Student: How can a binder suit a surface where greasy side chains lie among charged groups and exposed backbone? The target here is the junction-cutting nuclease RuvC from Brachyspira hyodysenteriae: MITLGIDPGFARCGYAFIEAKNSAYKIVDSGLIETFQNQEYNQRLSFIYTQLDELIKKYKPNNAAIEELFFSKNTKTAIKVAEARGVIILALTLNNIEFQEYKPKEVKSQITGNGNANKDAMMKMVNLFTGSNIIQDDTADAVAIALAHASRNRIFNDIK

The starting design is an 89-residue helical minibinder: SYKKELKAGEKLFKKNLDELQDVIDELKKKGASKKLIKIAKETKKEVEDFKDKFIKKGEDSPDKKDVIARIDGKLLYAESAILRLKEKL

Tutor: Its helix 3 lies against the target's Leu128, Phe129 and Ile155, with helix 1 alongside. All structures and outcomes here are predicted, not measured. Each mutant is compared with the baseline, the best design so far.

Student: Is Lys29Glu+Tyr77Phe in the binder a gain, a loss or neutral?

Tutor: A predicted loss. Tyr77 rests against the target's Met125, Leu128 and Phe129, while Lys29, in helix 1, makes no lasting contact. The mutant has no reliable placement, so the missing hydroxyl and the reversed charge both remain suspects.

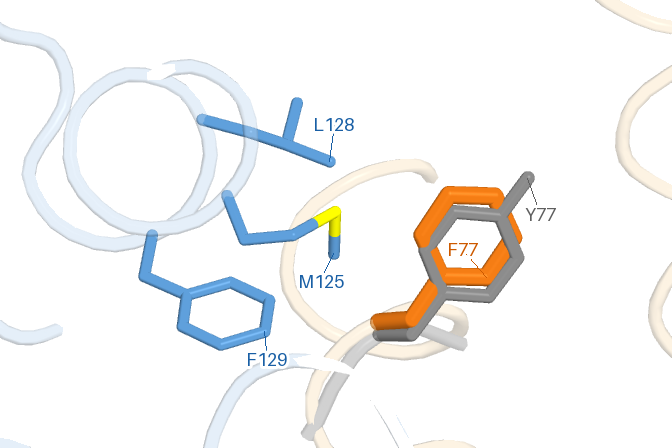
Tyr77Phe, old side chain gray and new orange, with target Met125, Leu128 and Phe129 in blue. Each close-up shows one of several predicted models, with close polar atoms joined by dashes; only those that persist from model to model count as bonds in the text.

Student: How does binding shift with Glu5Asp+Glu79His?

Tutor: It hardly shifts in the prediction, so the baseline stays. Position 5, in helix 1, moves from target Ile155 to Phe156. His79 trades a salt bridge to target Arg154 for packing there and a hydrogen bond to Ser23's backbone, perhaps an even exchange.

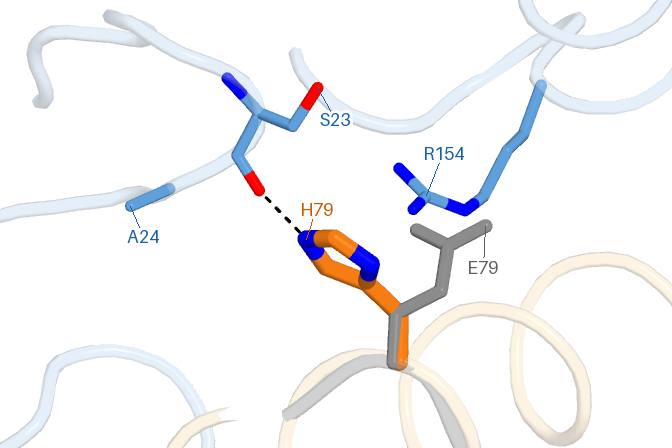
Glu79His with target Ser23, Ala24 and Arg154.

Student: Does Asp72Leu+Ser80Thr hold the target more firmly?

Tutor: Yes, far more firmly as modelled, and it becomes the baseline. Asp72 only grazed the target, whereas leucine nestles against its Gln110, Arg152, Ile155 and Phe156. Thr80 keeps serine's partners, target Leu128 and Phe129. Replacing a carboxylate with hydrocarbon plausibly makes burial easier, though neither replacement is tested alone.

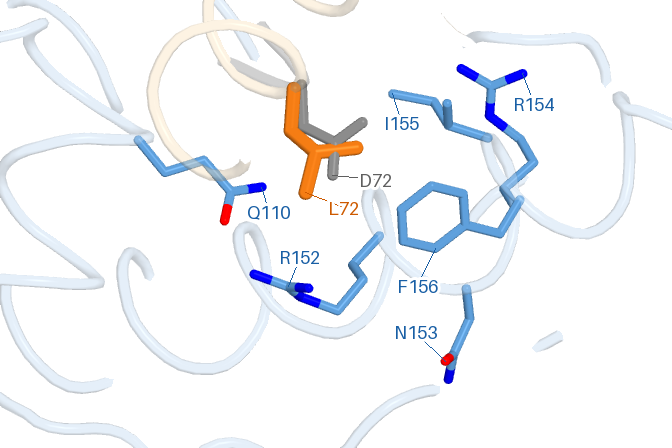
Asp72Leu with target Gln110, Arg152, Ile155 and Phe156.

Student: Would Leu76Phe+Glu79Ala strengthen the grip?

Tutor: No, the predicted grip weakens greatly, and no convincing complex emerges. Leu76 sat among target Tyr25, Phe129, Leu147 and Ser151, where a rigid ring may not fit. Alanine also cannot form the salt bridge to Arg154.

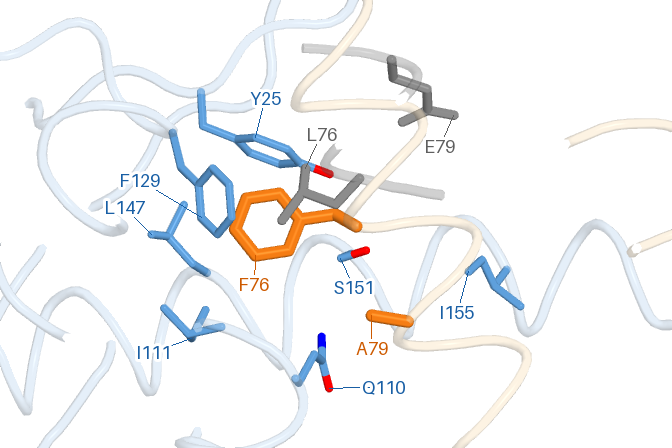
Leu76Phe+Glu79Ala with target Tyr25, Phe129, Leu147 and Ser151.

Student: How would you label Gly73Leu+Leu83Gly+Arg84Met?

Tutor: A large computed loss. Gly73 only brushed target Gln110; leucine reaches Phe129, and the binder shifts position. Gly83 gives up target Ala24, and Met84 loses arginine's hydrogen bond to the target backbone at Leu128. Crowding and lost anchors could both contribute.

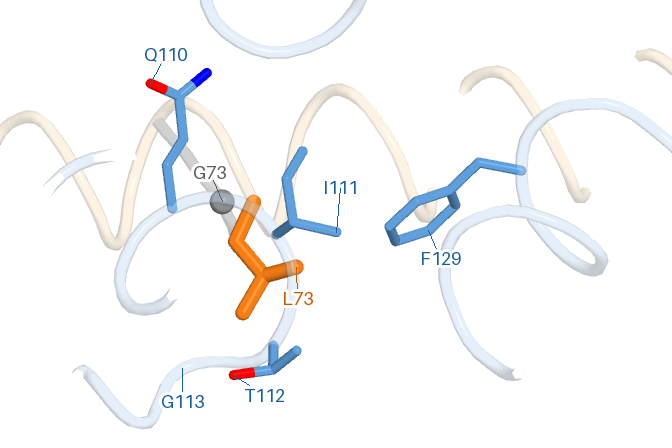
Gly73Leu with target Gln110, Gly113 and Phe129.

Student: Which way does Glu5Phe+Asp60Asn move binding?

Tutor: Upward in the prediction, and both are carried forward. Glu5 touched target Phe156; phenylalanine covers Ile159 too, and the binder's Tyr77 settles against Leu128 and Phe129. Position 60, in helix 2, has no regular partner either way, so the ring on a nonpolar patch is the likelier cause.

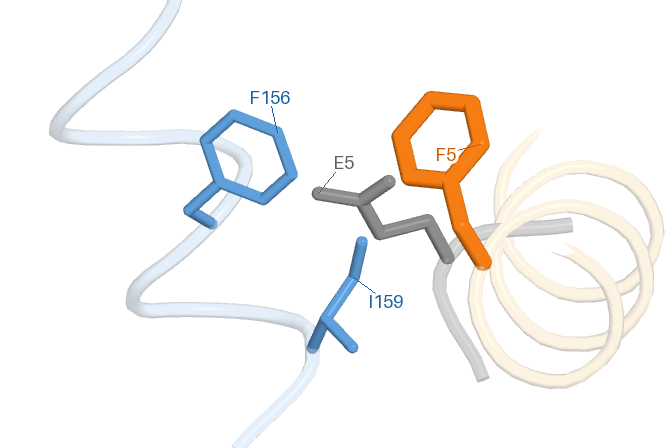
Glu5Phe with target Phe156 and Ile159.

Student: Is the target held more tightly with Ala69Tyr+Leu76Trp?

Tutor: No, far less tightly, by prediction. Ala69 lay against target Ser109 and Gln110, and Leu76 beside Tyr25 and Phe129. The rings may be too bulky for these places, but the mutant's placement is too uncertain to show it.

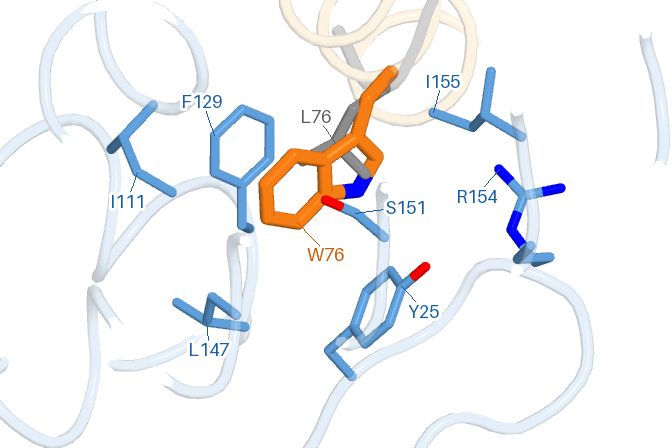
Leu76Trp with target Tyr25, Phe129, Leu147 and Ser151.

Student: Does Tyr77Leu+Glu79Tyr improve the grip?

Tutor: No, the modelled grip weakens. Leu77 keeps target Phe129 but loses Leu128. Tyr79 leans on target Ile155, removing a negative charge near Asp158 but also the Arg154 salt bridge. That relief apparently fails to repay the losses.

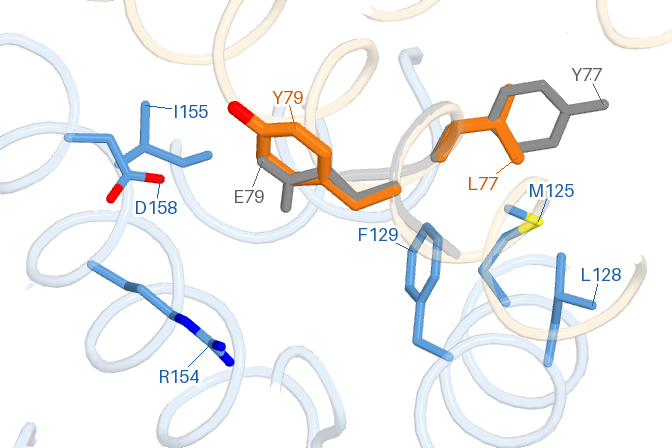
Tyr77Leu+Glu79Tyr with target Leu128, Phe129, Arg154 and Ile155.

Student: Gain, loss or neutral for Leu12Pro+Asp66Glu+Leu72Arg?

Tutor: A large predicted loss, with no trustworthy arrangement. Arginine puts positive charge where Leu72 lay against target Arg152 and Ile155. Proline may disrupt helix 1, and the longer Glu66 may miss aspartate's hydrogen bond to target Ser109.

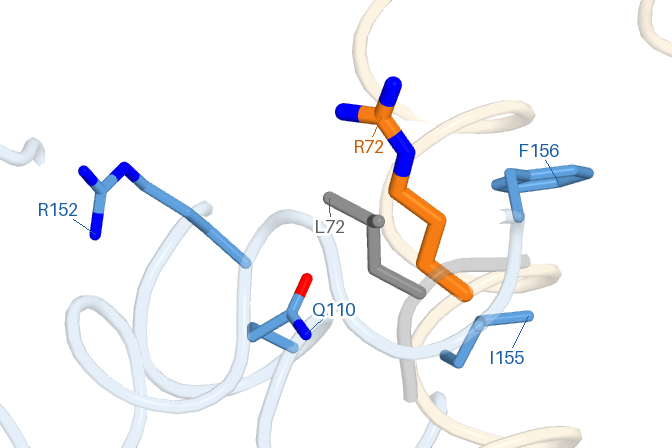
Leu72Arg with target Gln110, Arg152, Ile155 and Phe156.

Student: Does binding shift with Leu12Trp+Thr80Leu?

Tutor: It is predicted to shift sharply downward. Trp12 presses on target Ile155 and Ile159, which leucine only skimmed. Leu80 keeps threonine's partners, Leu128 and Phe129, while the binder's Tyr77 loses Leu128. Crowding is possible, but these contacts don't explain so large a drop.

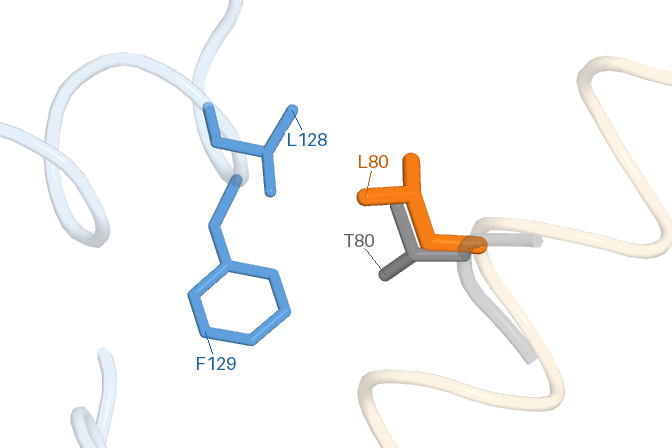
Thr80Leu with target Leu128 and Phe129.

Student: I'm curious whether Lys11Arg+Lys56Pro+Leu76Met binds more firmly.

Tutor: Yes, more firmly as computed, making it the new baseline. Positions 11 and 56 have no consistent target contact before or after. Met76 keeps target Phe129 and Ser151, exchanging Tyr25 and Leu147 for Gln110. Its flexible, unbranched chain may fit better, although the other replacements could matter through the fold.

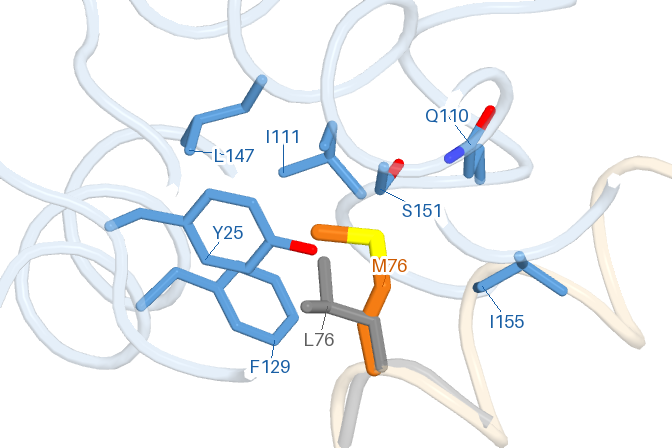
Leu76Met with target Tyr25, Gln110, Phe129 and Ser151.

Student: Would Gly73Gln+Arg84Gln strengthen binding?

Tutor: No, predicted binding is much weaker. Gln73 contacts the target from Gln110 to Gly113 and hydrogen-bonds to Ile111's backbone, but the binder's Met76 loses Gln110. The shorter Gln84 drops the bond to target Leu128. The new contacts may come at the expense of better ones.

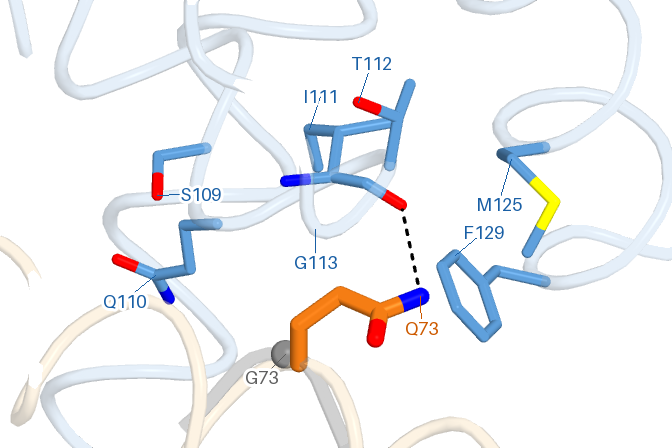
Gly73Gln with target Gln110, Ile111, Thr112 and Gly113.

Student: What label fits Tyr77Phe+Glu79Tyr?

Tutor: A modelled loss. Phe77 touches target Leu128 as tyrosine did, while position 79 abandons target Ser23 and Arg154 for Ile155. The lost salt bridge may matter, yet histidine managed without it, so tyrosine's fit or the missing hydroxyl at 77 could be responsible.

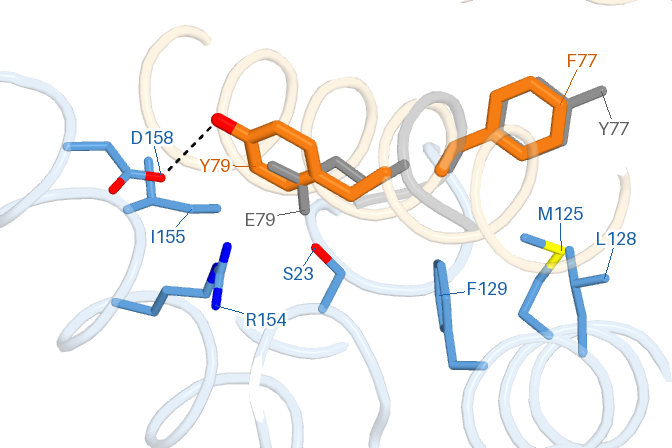
Tyr77Phe+Glu79Tyr with target Ser23, Leu128, Arg154 and Ile155.

Student: Where does Met76Leu+Arg84Phe take binding?

Tutor: Downward, by prediction. Leu76 recovers target Tyr25 and Leu147 but leaves Gln110. Phenylalanine's side chain cannot hydrogen-bond to the backbone of target Leu128, and the binder's Thr80 loses that residue too. Either replacement could account for the decline.

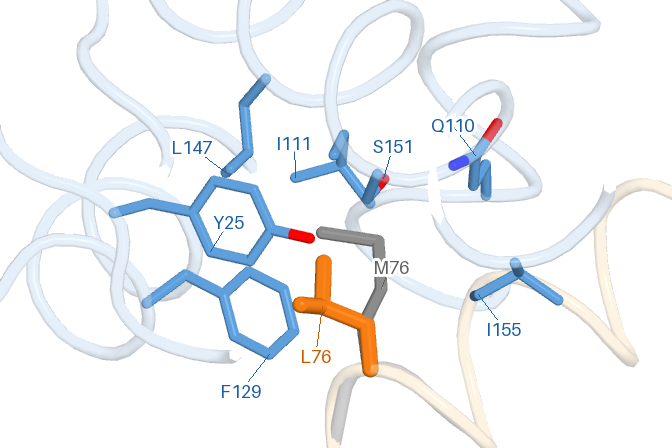
Met76Leu with target Tyr25, Gln110, Phe129 and Leu147.

Student: Is the hold firmer with Arg70Leu+Gly73Leu?

Tutor: No, it is expected to be far looser. Leu70 loses arginine's contact with target Gly113. Leu73 reaches target Phe129, but the binder's Asp66 and Met76 release Ser109 and Gln110, respectively. A side chain at 73 may wedge the helix away.

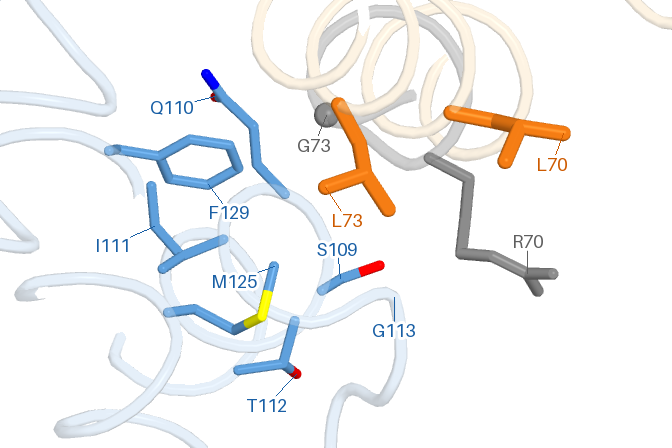
Arg70Leu+Gly73Leu with target Ser109, Gln110, Gly113 and Phe129.

Student: Would Phe5Met+Arg70Glu+Leu72Asp tighten the grip?

Tutor: No, the computed grip weakens greatly. Asp72 replaces leucine's nonpolar packing with hydrogen bonds to target Gln110 and nearby backbone, plus a salt bridge to Arg154. Glu70 bonds to the backbone of target Gly115, and Met5 swaps Phe156 for Ile155. The polar bonds may not repay stripping water from the carboxylates.

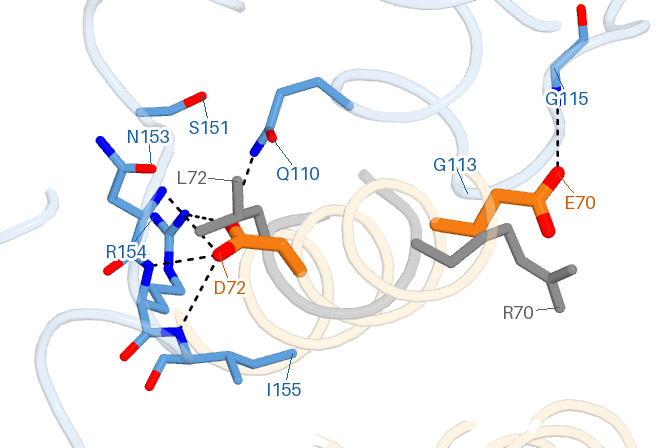
Arg70Glu+Leu72Asp with target Gln110, Gly115, Arg154 and Ile155.

Student: How do you classify Ala69Asn+Gly73His+Leu83Trp?

Tutor: As a large predicted loss. Asn69 gains a hydrogen bond to target Arg152, His73 bonds to the target backbone around Ile111, and Trp83 stays on Ala24. However, the binder's Asp66 loses Ser109. Filling the space beside glycine is again a suspect.

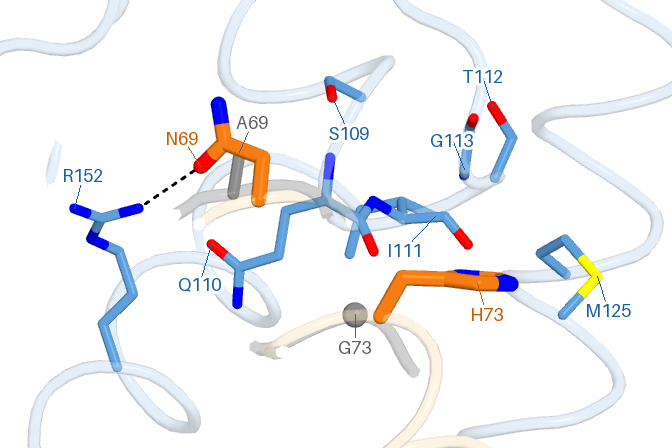
Ala69Asn+Gly73His with target Ser109, Gln110, Ile111 and Arg152.

Student: How does binding respond to Leu12Glu+Glu79Tyr+Thr80Val?

Tutor: It falls steeply in the prediction. Tyr79 touches target Arg154 without pairing charges, Val80 loses target Leu128, and the binder's Arg84 loses its backbone bond there. Glu12 sits loosely near target Asp158, perhaps unfavorably. Valine resembles threonine in shape, so the hydroxyl may matter, but it isn't isolated.

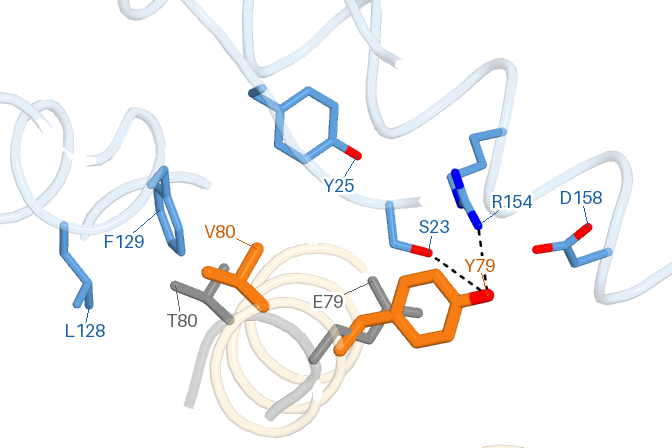
Glu79Tyr+Thr80Val with target Leu128, Phe129 and Arg154.

Student: Which design comes out best overall?

Tutor: The one carrying Glu5Phe+Lys11Arg+Lys56Pro+Asp60Asn+Asp72Leu+Leu76Met+Ser80Thr, with a confidently modelled interface and far better predicted binding than the start: SYKKFLKAGERLFKKNLDELQDVIDELKKKGASKKLIKIAKETKKEVEDFKDKFIPKGENSPDKKDVIARILGKLMYAETAILRLKEKL

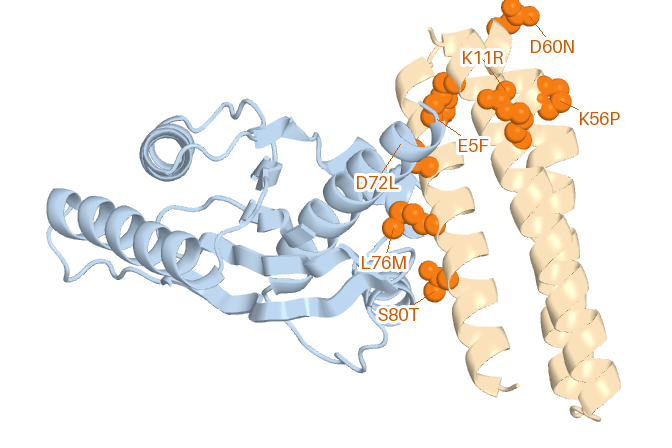
The final complex, target pale blue and binder pale orange, with side chains that differ from the start as orange spheres.

Student: So what does this target want from a binder?

Tutor: The predictions favor a close-fitting helix 3 with moderately sized nonpolar side chains: Leu72 and Leu75 on target Ile155, and Met76 on Phe129. The binder's Tyr77 and Thr80 cover Leu128, while Phe5 from helix 1 covers Phe156 and Ile159. Around these, they favor polar links from binder to target: Asp66 to Ser109, Glu79 to Arg154 (histidine appears tolerated), and Arg84 to Leu128's backbone.

They also favor keeping Ala69 and Gly73 small, and avoiding charge at 72, aromatic rings at 76, tyrosine at 79, and leucine or valine at 80. Because the replacements came in groups, each preference is an inference, but extra contacts repeatedly fail to bring better predicted binding.